Q: What surface of the target does the binder cover?

A: The target is 2-amino-4-hydroxy-6-hydroxymethyldihydropteridine pyrophosphokinase from Marinilabiliaceae, an enzyme of folate synthesis. The binder, a nanobody, covers an acidic stretch of loop and helix and a neighboring hydrophobic patch. All structures and outcomes here are computed predictions, untested by experiment.

Q: The target sequence is: MLNRIIISIGSNIDAHTHIDAAINLLAKHMQVEKMAPRLVTAPIGGIPQPDFVNTAVSGTTYESFNELNKNLKQIENQMGRDRSRPKFGPREIDLDILEWNDKIVDDDFTERDFLQKIYIHLKNK

The starting nanobody is: QVQLQESGGGLVQAGGSLRLSCAASGNTSSLNTMGWYRQAPGKEREFVAAIWIIGATDYADSVKGRFTISRDNAKNTVYLQMNSLKPEDTAVYYCASKKNRYWGQGTQVTVSS

Computed backbone of the complex, before any changes:
């Protein structure tokens, strides 16, 4: 079954290199059709760390929601993400399903202006 | 500002069943993910189950086949049906939402042998 998706991508450790690598790995699990511009945002919480670079890709996948989520976590782990770090600490890569078949499924969407900006860009021609 | 209230806990014999409820109130219009966690005495809080607004679900291996998460979006309520309960399921069960930013106060489940 072909599903339409948007994947949000964030990083604040060697961010552009990790984002490029993550997009290459995502291509094994989806057909990437469009990429959003990269936006810089301040980290959330009180932990001193570099700013995040955030973007997203849109496209299609034959994977189920659960399969895709599992594979996103595997990509994060492959890229060195240490899940023992503080909840809002530095990250090589963050991958989340933002939209699934025209429905927003990410809880941050309404609270993060950069996600709304990214979404608007991906929905425009 | 989301408030979560669990109910349905109690004492039950091994092999029995319980149904937990978590009612959400406040700013509930964008609750996409809701879930259940549990904490046994002396242990860290652990994941039990999650459900997304699209109906997708996930479970901890220890509860697969015995526990079922469901949601009623009209009531902003999530349920956890717990069957074939074991003494090791004894814990305080917590409802969580918005990537674990909001938590209920918990409901005690005690499974006697």
């Amino acid at each position: 079954m072909l599903n339409r998706i948007i994947i949000s991508i964030g990083s604040n450790i060697d961010a552009h290199t990790h984002i490029d690598a993550a997009i290459n790995l995502l291509a094994k699990h989806m057909q990437v059709e469009k990429m959003a511009p990269r936006l810089v945002t301040a980290p959330i919480g009180g932990i001193p760390q570099p700013d995040f670079v955030n973007t997203a890709v849109s496209g299609t996948t034959y994977e189920s929601f659960n399969e895709l989520n599992k594979n996103l976590k595997q990509i994060e782990n492959q890229m060195g993400r240490d899940r023992s770090r503080p909840k809002f600490g530095p990250r090589e890569i963050d991958l989340d399903i933002l939209e699934w078949n025209d429905k927003i499924v990410d809880d941050d969407f309404t609270e993060r202006d950069f996600l709304q900006k990214i979404y608007i860009h991906l929905k425009n021609k | 500002q989301v408030q979560l209230q669990e109910s349905g806990g109690g004492l039950v014999q091994a092999g029995g069943s319980l149904r937990l409820s978590c009612a959400a109130s406040g700013n509930t219009s964008s609750l996409n993910t809701m879930g259940w966690y549990r904490q046994a005495p002396g242990k860290e809080r652990e994941f039990v189950a999650a459900i997304w607004i699209i109906g997708a679900t996930d479970y901890a291996d220890s509860v697969k086949g015995r526990f079922t998460i469901s949601r009623d979006n009209a009531k902003n309520t999530v349920y956890l049906q717990m069957n074939s309960l074991k003494p090791e399921d004894t814990a305080v069960y917590y409802c969580a939402s918005k990537k674990n930013r909001y938590w209920g106060q918990g409901t005690q489940v005690t499974v006697s042998s």

With each chain numbered sequentially, rather than by an antibody scheme, what does the binder mutation K98→Y in CDR3 do?

A: It gives a poorer predicted binder, so the start remains the baseline, the best design so far. K98 lies against target D107 and forms a salt bridge with E111. With tyrosine, the nanobody cannot be placed reliably, perhaps because a bulky neutral ring fits badly beside these acids.

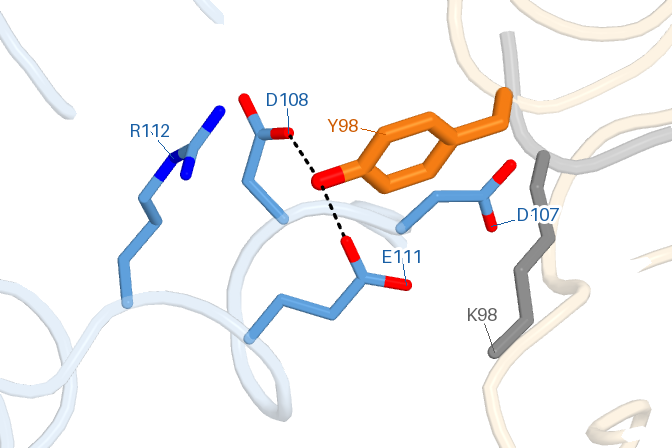
Binder K98→Y near target D107, D108, E111 and R112, with the old side chain gray, the new one orange and target residues blue. Only one of the repeated predictions is pictured each time, with dashes for its possible hydrogen bonds; a bond that most other predictions lack is treated as absent in the text.

Q: What about N32→D + R101→Q, in CDR1 and CDR3?

A: The pair is computed to be strongly unfavorable. N32 touches target V105 and makes hydrogen bonds to D106 and D107 involving backbone atoms, while R101 pairs with target D108 and E111. No dependable pose remains. Both mutations make the binder more negative, which plausibly hurts against an acidic surface.

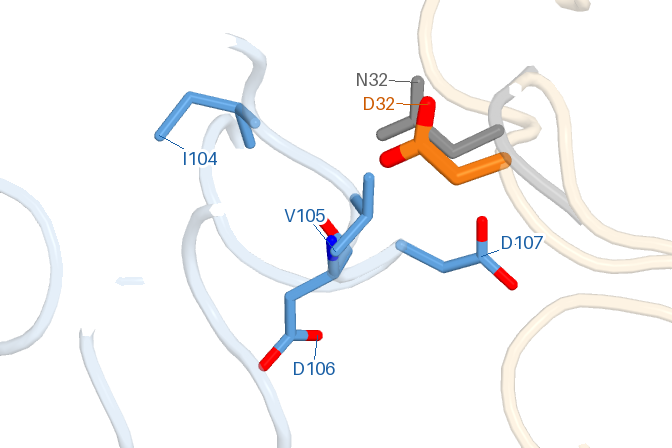
Binder N32→D beside target I104, V105, D106 and D107.

Q: And A56→W in CDR2?

A: It is far inferior by the score. The small A56 rests against target F65, and with tryptophan the binding mode becomes uncertain. There is probably too little room for so large a ring.

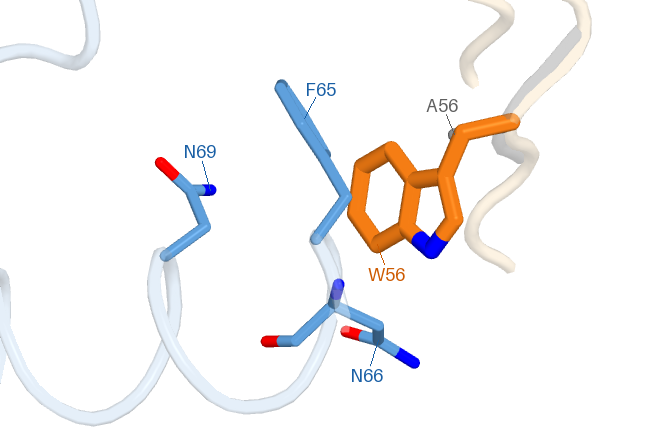
Binder A56→W with target F65, N66 and N69.

Q: How does N32→K + R101→Y fare?

A: This is a better predicted binder and becomes the baseline. K32 keeps the backbone hydrogen bond to target D107 and lies along target I104 through D107. Y101 trades arginine's salt bridges for packing against target D107, D108 and E111 and hydrogen bonds to D108 and R112. Elsewhere, binder W52 reaches target V105, and binder K98 loses its salt bridge. Broader packing and relief of repulsion from target R112 may both help, but neither mutation can be credited alone.

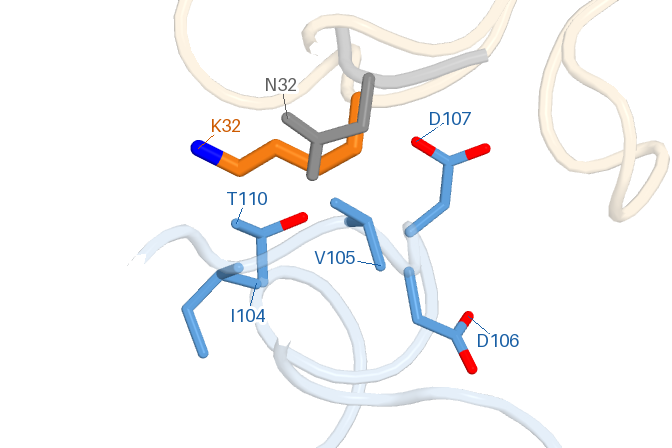
Binder N32→K alongside target I104 through D107 and T110.

Q: What happens with I54→S in CDR2?

A: Predicted binding is much poorer. I54 nestles among target F65, W100, K103 and V105, whereas the serine design has no trustworthy placement. A small polar side chain presumably cannot fill this largely hydrophobic site.

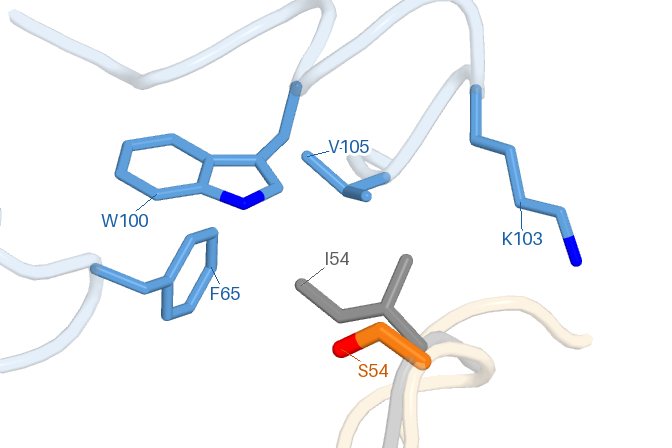
Binder I54→S, laid onto the earlier pose, among target F65, W100, K103 and V105.

Q: What of K32→L + W52→Y + Y101→R, one in each CDR?

A: By the score, the design is far inferior. L32 preserves lysine's contacts, though not its charge. Y52 keeps target F65 but loses V105. R101 replaces tyrosine's packing and hydrogen bonds with a salt bridge to target D108, and brings positive charge near target R112. Binder I54 also loses target V105, so thinner hydrophobic packing may contribute.

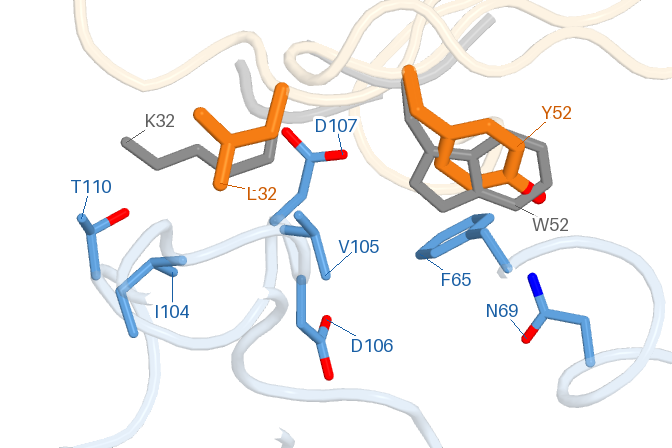
Binder K32→L + W52→Y near target F65, V105 and D107.

Q: How about S30→K + K99→H + Y101→D, across CDR1 and CDR3?

A: Together they are computed to be highly unfavorable. In the baseline, S30 contacts target T110, K99 forms salt bridges with target D96, D106 and D108, and Y101 lies against the acidic helix. The new complex is too uncertain to read. Losing that lysine and placing aspartate among acids are both plausible costs.

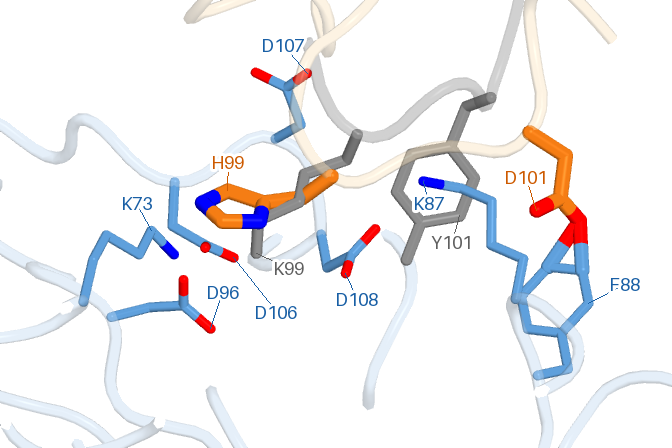
Binder K99→H + Y101→D near target K87, D96, D106 and D108.

Q: And L31→S + K32→E + I53→F, in CDR1 and CDR2?

A: That makes a much poorer predicted binder, with no settled pose. L31 and I53 only graze the target, while K32 runs beside target D106 and D107. Charge reversal there is a natural suspect, although the other mutations may matter too.

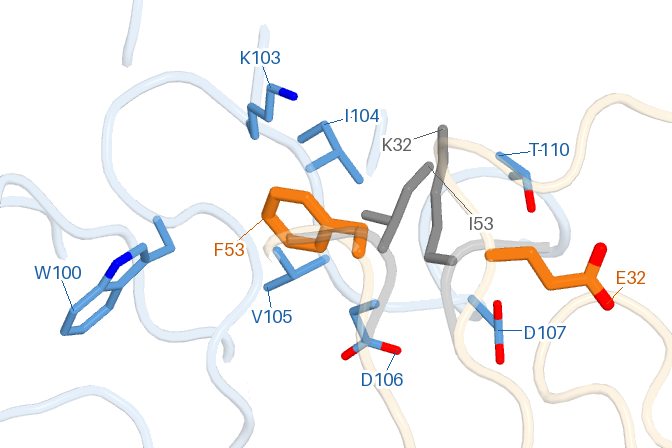
Binder K32→E + I53→F, laid onto the earlier pose, by target W100 and K103 through D107.

Q: What does K32→S + Y101→T do?

A: It is computed to be very unfavorable. S32 retains the backbone hydrogen bond to target D107, but its packing shrinks to V105 alone. T101 gives up the acidic helix and merely brushes target K87. Binder K98 regains its salt bridge to target E111, which apparently cannot offset the reach lost with shorter side chains.

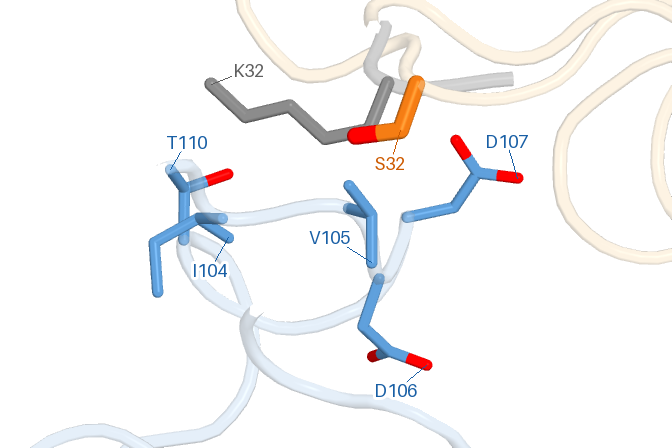
Binder K32→S facing target I104 through D107 and T110.

Q: What about N100→G in the binder's CDR3?

A: It is superior by the score and joins K32 and Y101 in the baseline. N100 leans on target K87, which glycine hardly reaches. The contacts do not explain the gain, though glycine may let the loop bend with less strain.

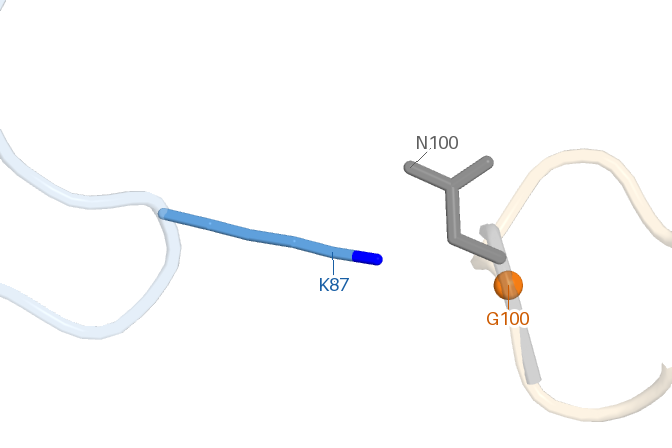
Binder N100→G next to target K87.

Q: How does Y101→H compare?

A: The mutation is computed to be unfavorable. Histidine keeps the hydrogen bond to target D108 but loses the one to R112, along with packing against D107, D108 and E111. Binder Y102 also stops packing against target E111. In this setting, the smaller ring seems to cover the helix less well.

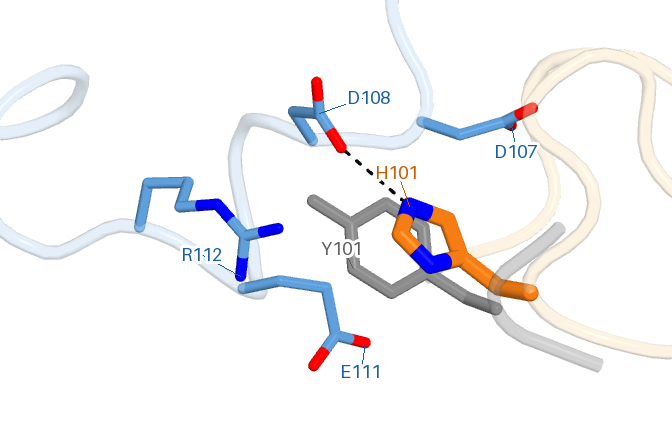
Binder Y101→H with target D107, D108, E111 and R112.

Q: And K32→H + Y102→G, in CDR1 and CDR3?

A: The result is a far poorer predicted binder. H32 holds lysine's contacts and adds a hydrogen bond to the backbone of target I104. G102, however, loses tyrosine's packing and hydrogen bond with target E111. The cost could come from that loss, from reduced positive charge at binder position 32, or both.

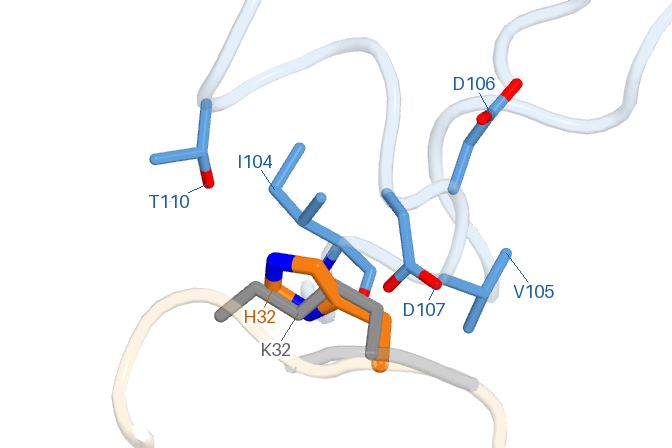
Binder K32→H beside target I104 through D107 and T110.

Q: What does K32→L + W52→Y + Y101→R do now that the baseline carries G100?

A: It is again far inferior by the score, and this time no reliable pose emerges. The mutations replace lysine along target I104 through D107, tryptophan on target F65 and V105, and tyrosine on the acidic helix. Glycine does not rescue the combination.

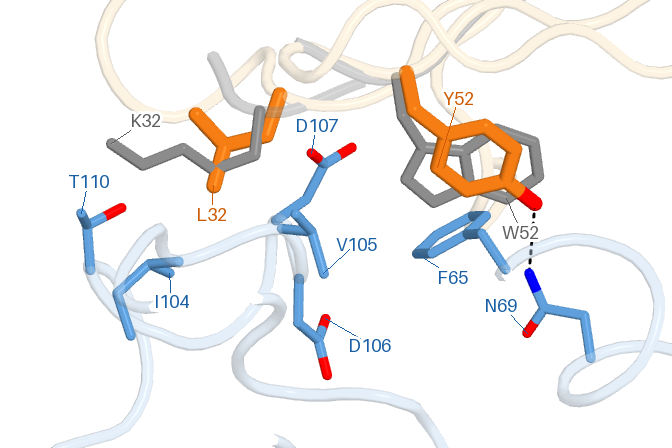
Binder K32→L + W52→Y with target F65, N69 and I104 through D107.

Q: What comes of S30→D + T33→N in CDR1?

A: A much poorer predicted binder. D30 hydrogen-bonds to target T110 but loses serine's packing there and sits near the like charge of E111. N33 exchanges threonine's side-chain hydrogen bond to target D107 for one to the backbone of V105. Binder K32, W52 and Y101 each lose some packing. Repulsion and these losses may outweigh the contacts gained.

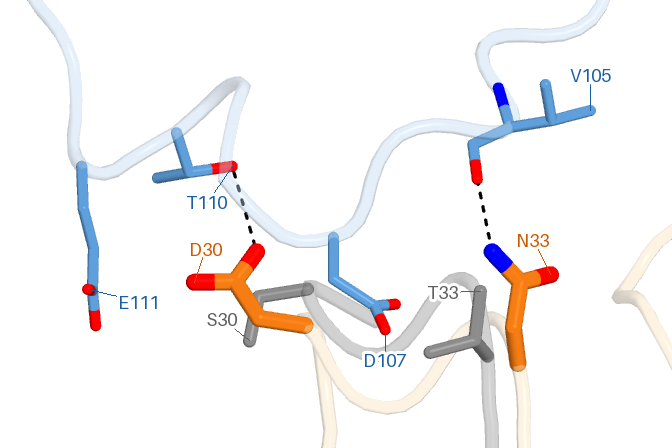
Binder S30→D + T33→N near target V105, D107, T110 and E111.

Q: How about S30→A + L31→V + I53→L?

A: This design is inferior to the baseline by the score. A30 keeps serine's contacts with target T110, and V31 and L53 stay at the fringe, as their predecessors do. The contacts offer no clear explanation.

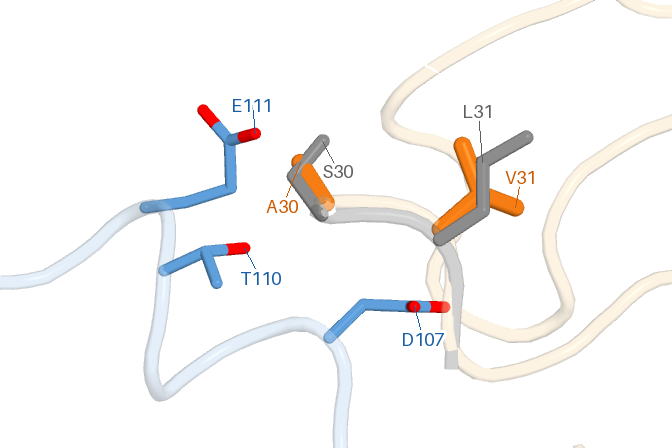
Binder S30→A + L31→V near target D107, T110 and E111.

Q: And I53→N + S97→T + Y101→H, in CDR2 and CDR3?

A: The combination is computed to be favorable, and all three enter the baseline. I53 and S97 scarcely meet the target, whereas N53 hydrogen-bonds to the backbone of target I104 and T97 presses against target D107. H101 loses the bond to target R112, but here keeps packing against D107 and E111 and the bond to D108. Since Y101→H alone is unfavorable, one or both companions probably supply the gain or help histidine fit.

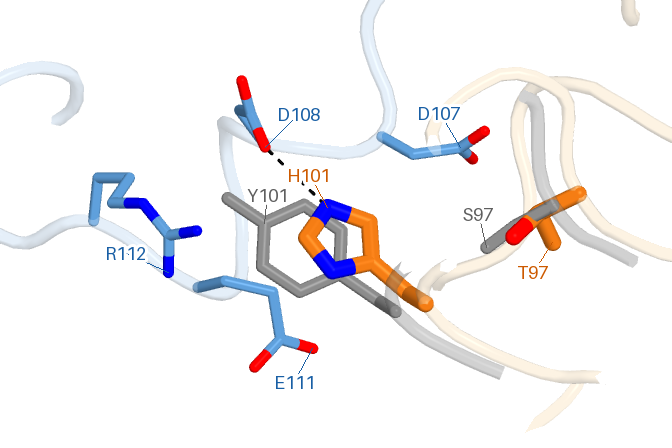
Binder Y101→H + S97→T by target D107, D108, E111 and R112.

Q: What does I54→L + H101→K give?

A: A far poorer predicted binder, whose position on the target is unresolved. Leucine branches differently from isoleucine and may fit less well among target F65, W100, K103 and V105. Lysine lacks the ring that H101 lays against target D107 and E111. Either could be responsible.

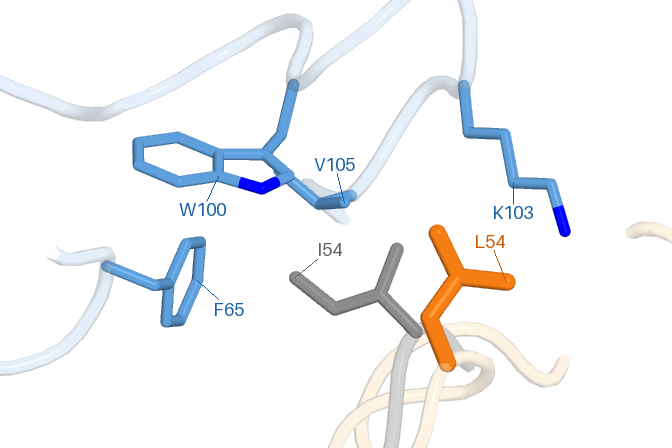
Binder I54→L, laid onto the earlier pose, among target F65, W100, K103 and V105.

Q: What about A56→D?

A: It is computed to be strongly unfavorable, and no convincing complex forms. Aspartate would put a charge where alanine's methyl group meets target F65. Taken with the tryptophan result, this suggests a site suited to something small and nonpolar.

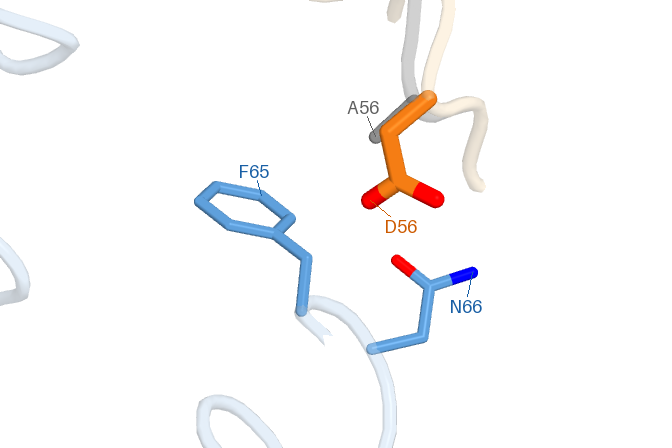
Binder A56→D, laid onto the earlier pose, beside target F65 and N66.

Q: And K99→M?

A: By the score it is far inferior. K99 forms salt bridges with target D96, D106 and D108, while methionine finds no lasting contact. Binder H101 also loses its hold on target D107 and D108, and binder W52 on target V105. Methionine is similar in size, so the missing charge is the likely cause.

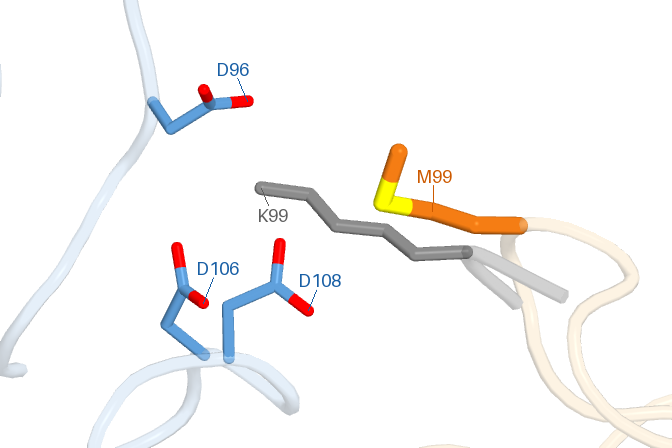
Binder K99→M facing target D96, D106 and D108.

Q: Which design is best overall?

A: The one carrying N32→K + I53→N + S97→T + N100→G + R101→H. It is a far better predicted binder than the start, and its interface is modelled with confidence.

Its sequence is: QVQLQESGGGLVQAGGSLRLSCAASGNTSSLKTMGWYRQAPGKEREFVAAIWNIGATDYADSVKGRFTISRDNAKNTVYLQMNSLKPEDTAVYYCATKKGHYWGQGTQVTVSS

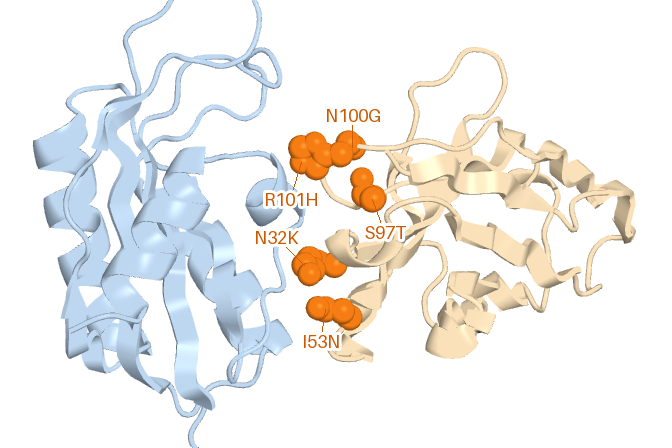
The whole final complex, with the target pale blue, the binder pale orange and side chains that differ from the start as orange spheres.

Q: What does this target want from a binder?

A: On the hydrophobic patch, the predictions favor isoleucine at binder position 54 and a small nonpolar residue at 56, with W52 spanning target F65 and V105. On the acidic side, they favor a positive K99 among target D96, D106 and D108, and a hydrogen-bonding ring at binder position 101, tyrosine or histidine depending on the accompanying mutations. Glycine suits the position between them.

They also favor binder K32, T33 and T97 around target D107, and binder N53 on the backbone of target I104, though that evidence comes only from combined mutations. They disfavor bulk or charge at binder position 56, a small polar residue at 54, tyrosine at 98 and loss of charge at 99. Every design that adds an acidic side chain to this interface is a much poorer predicted binder.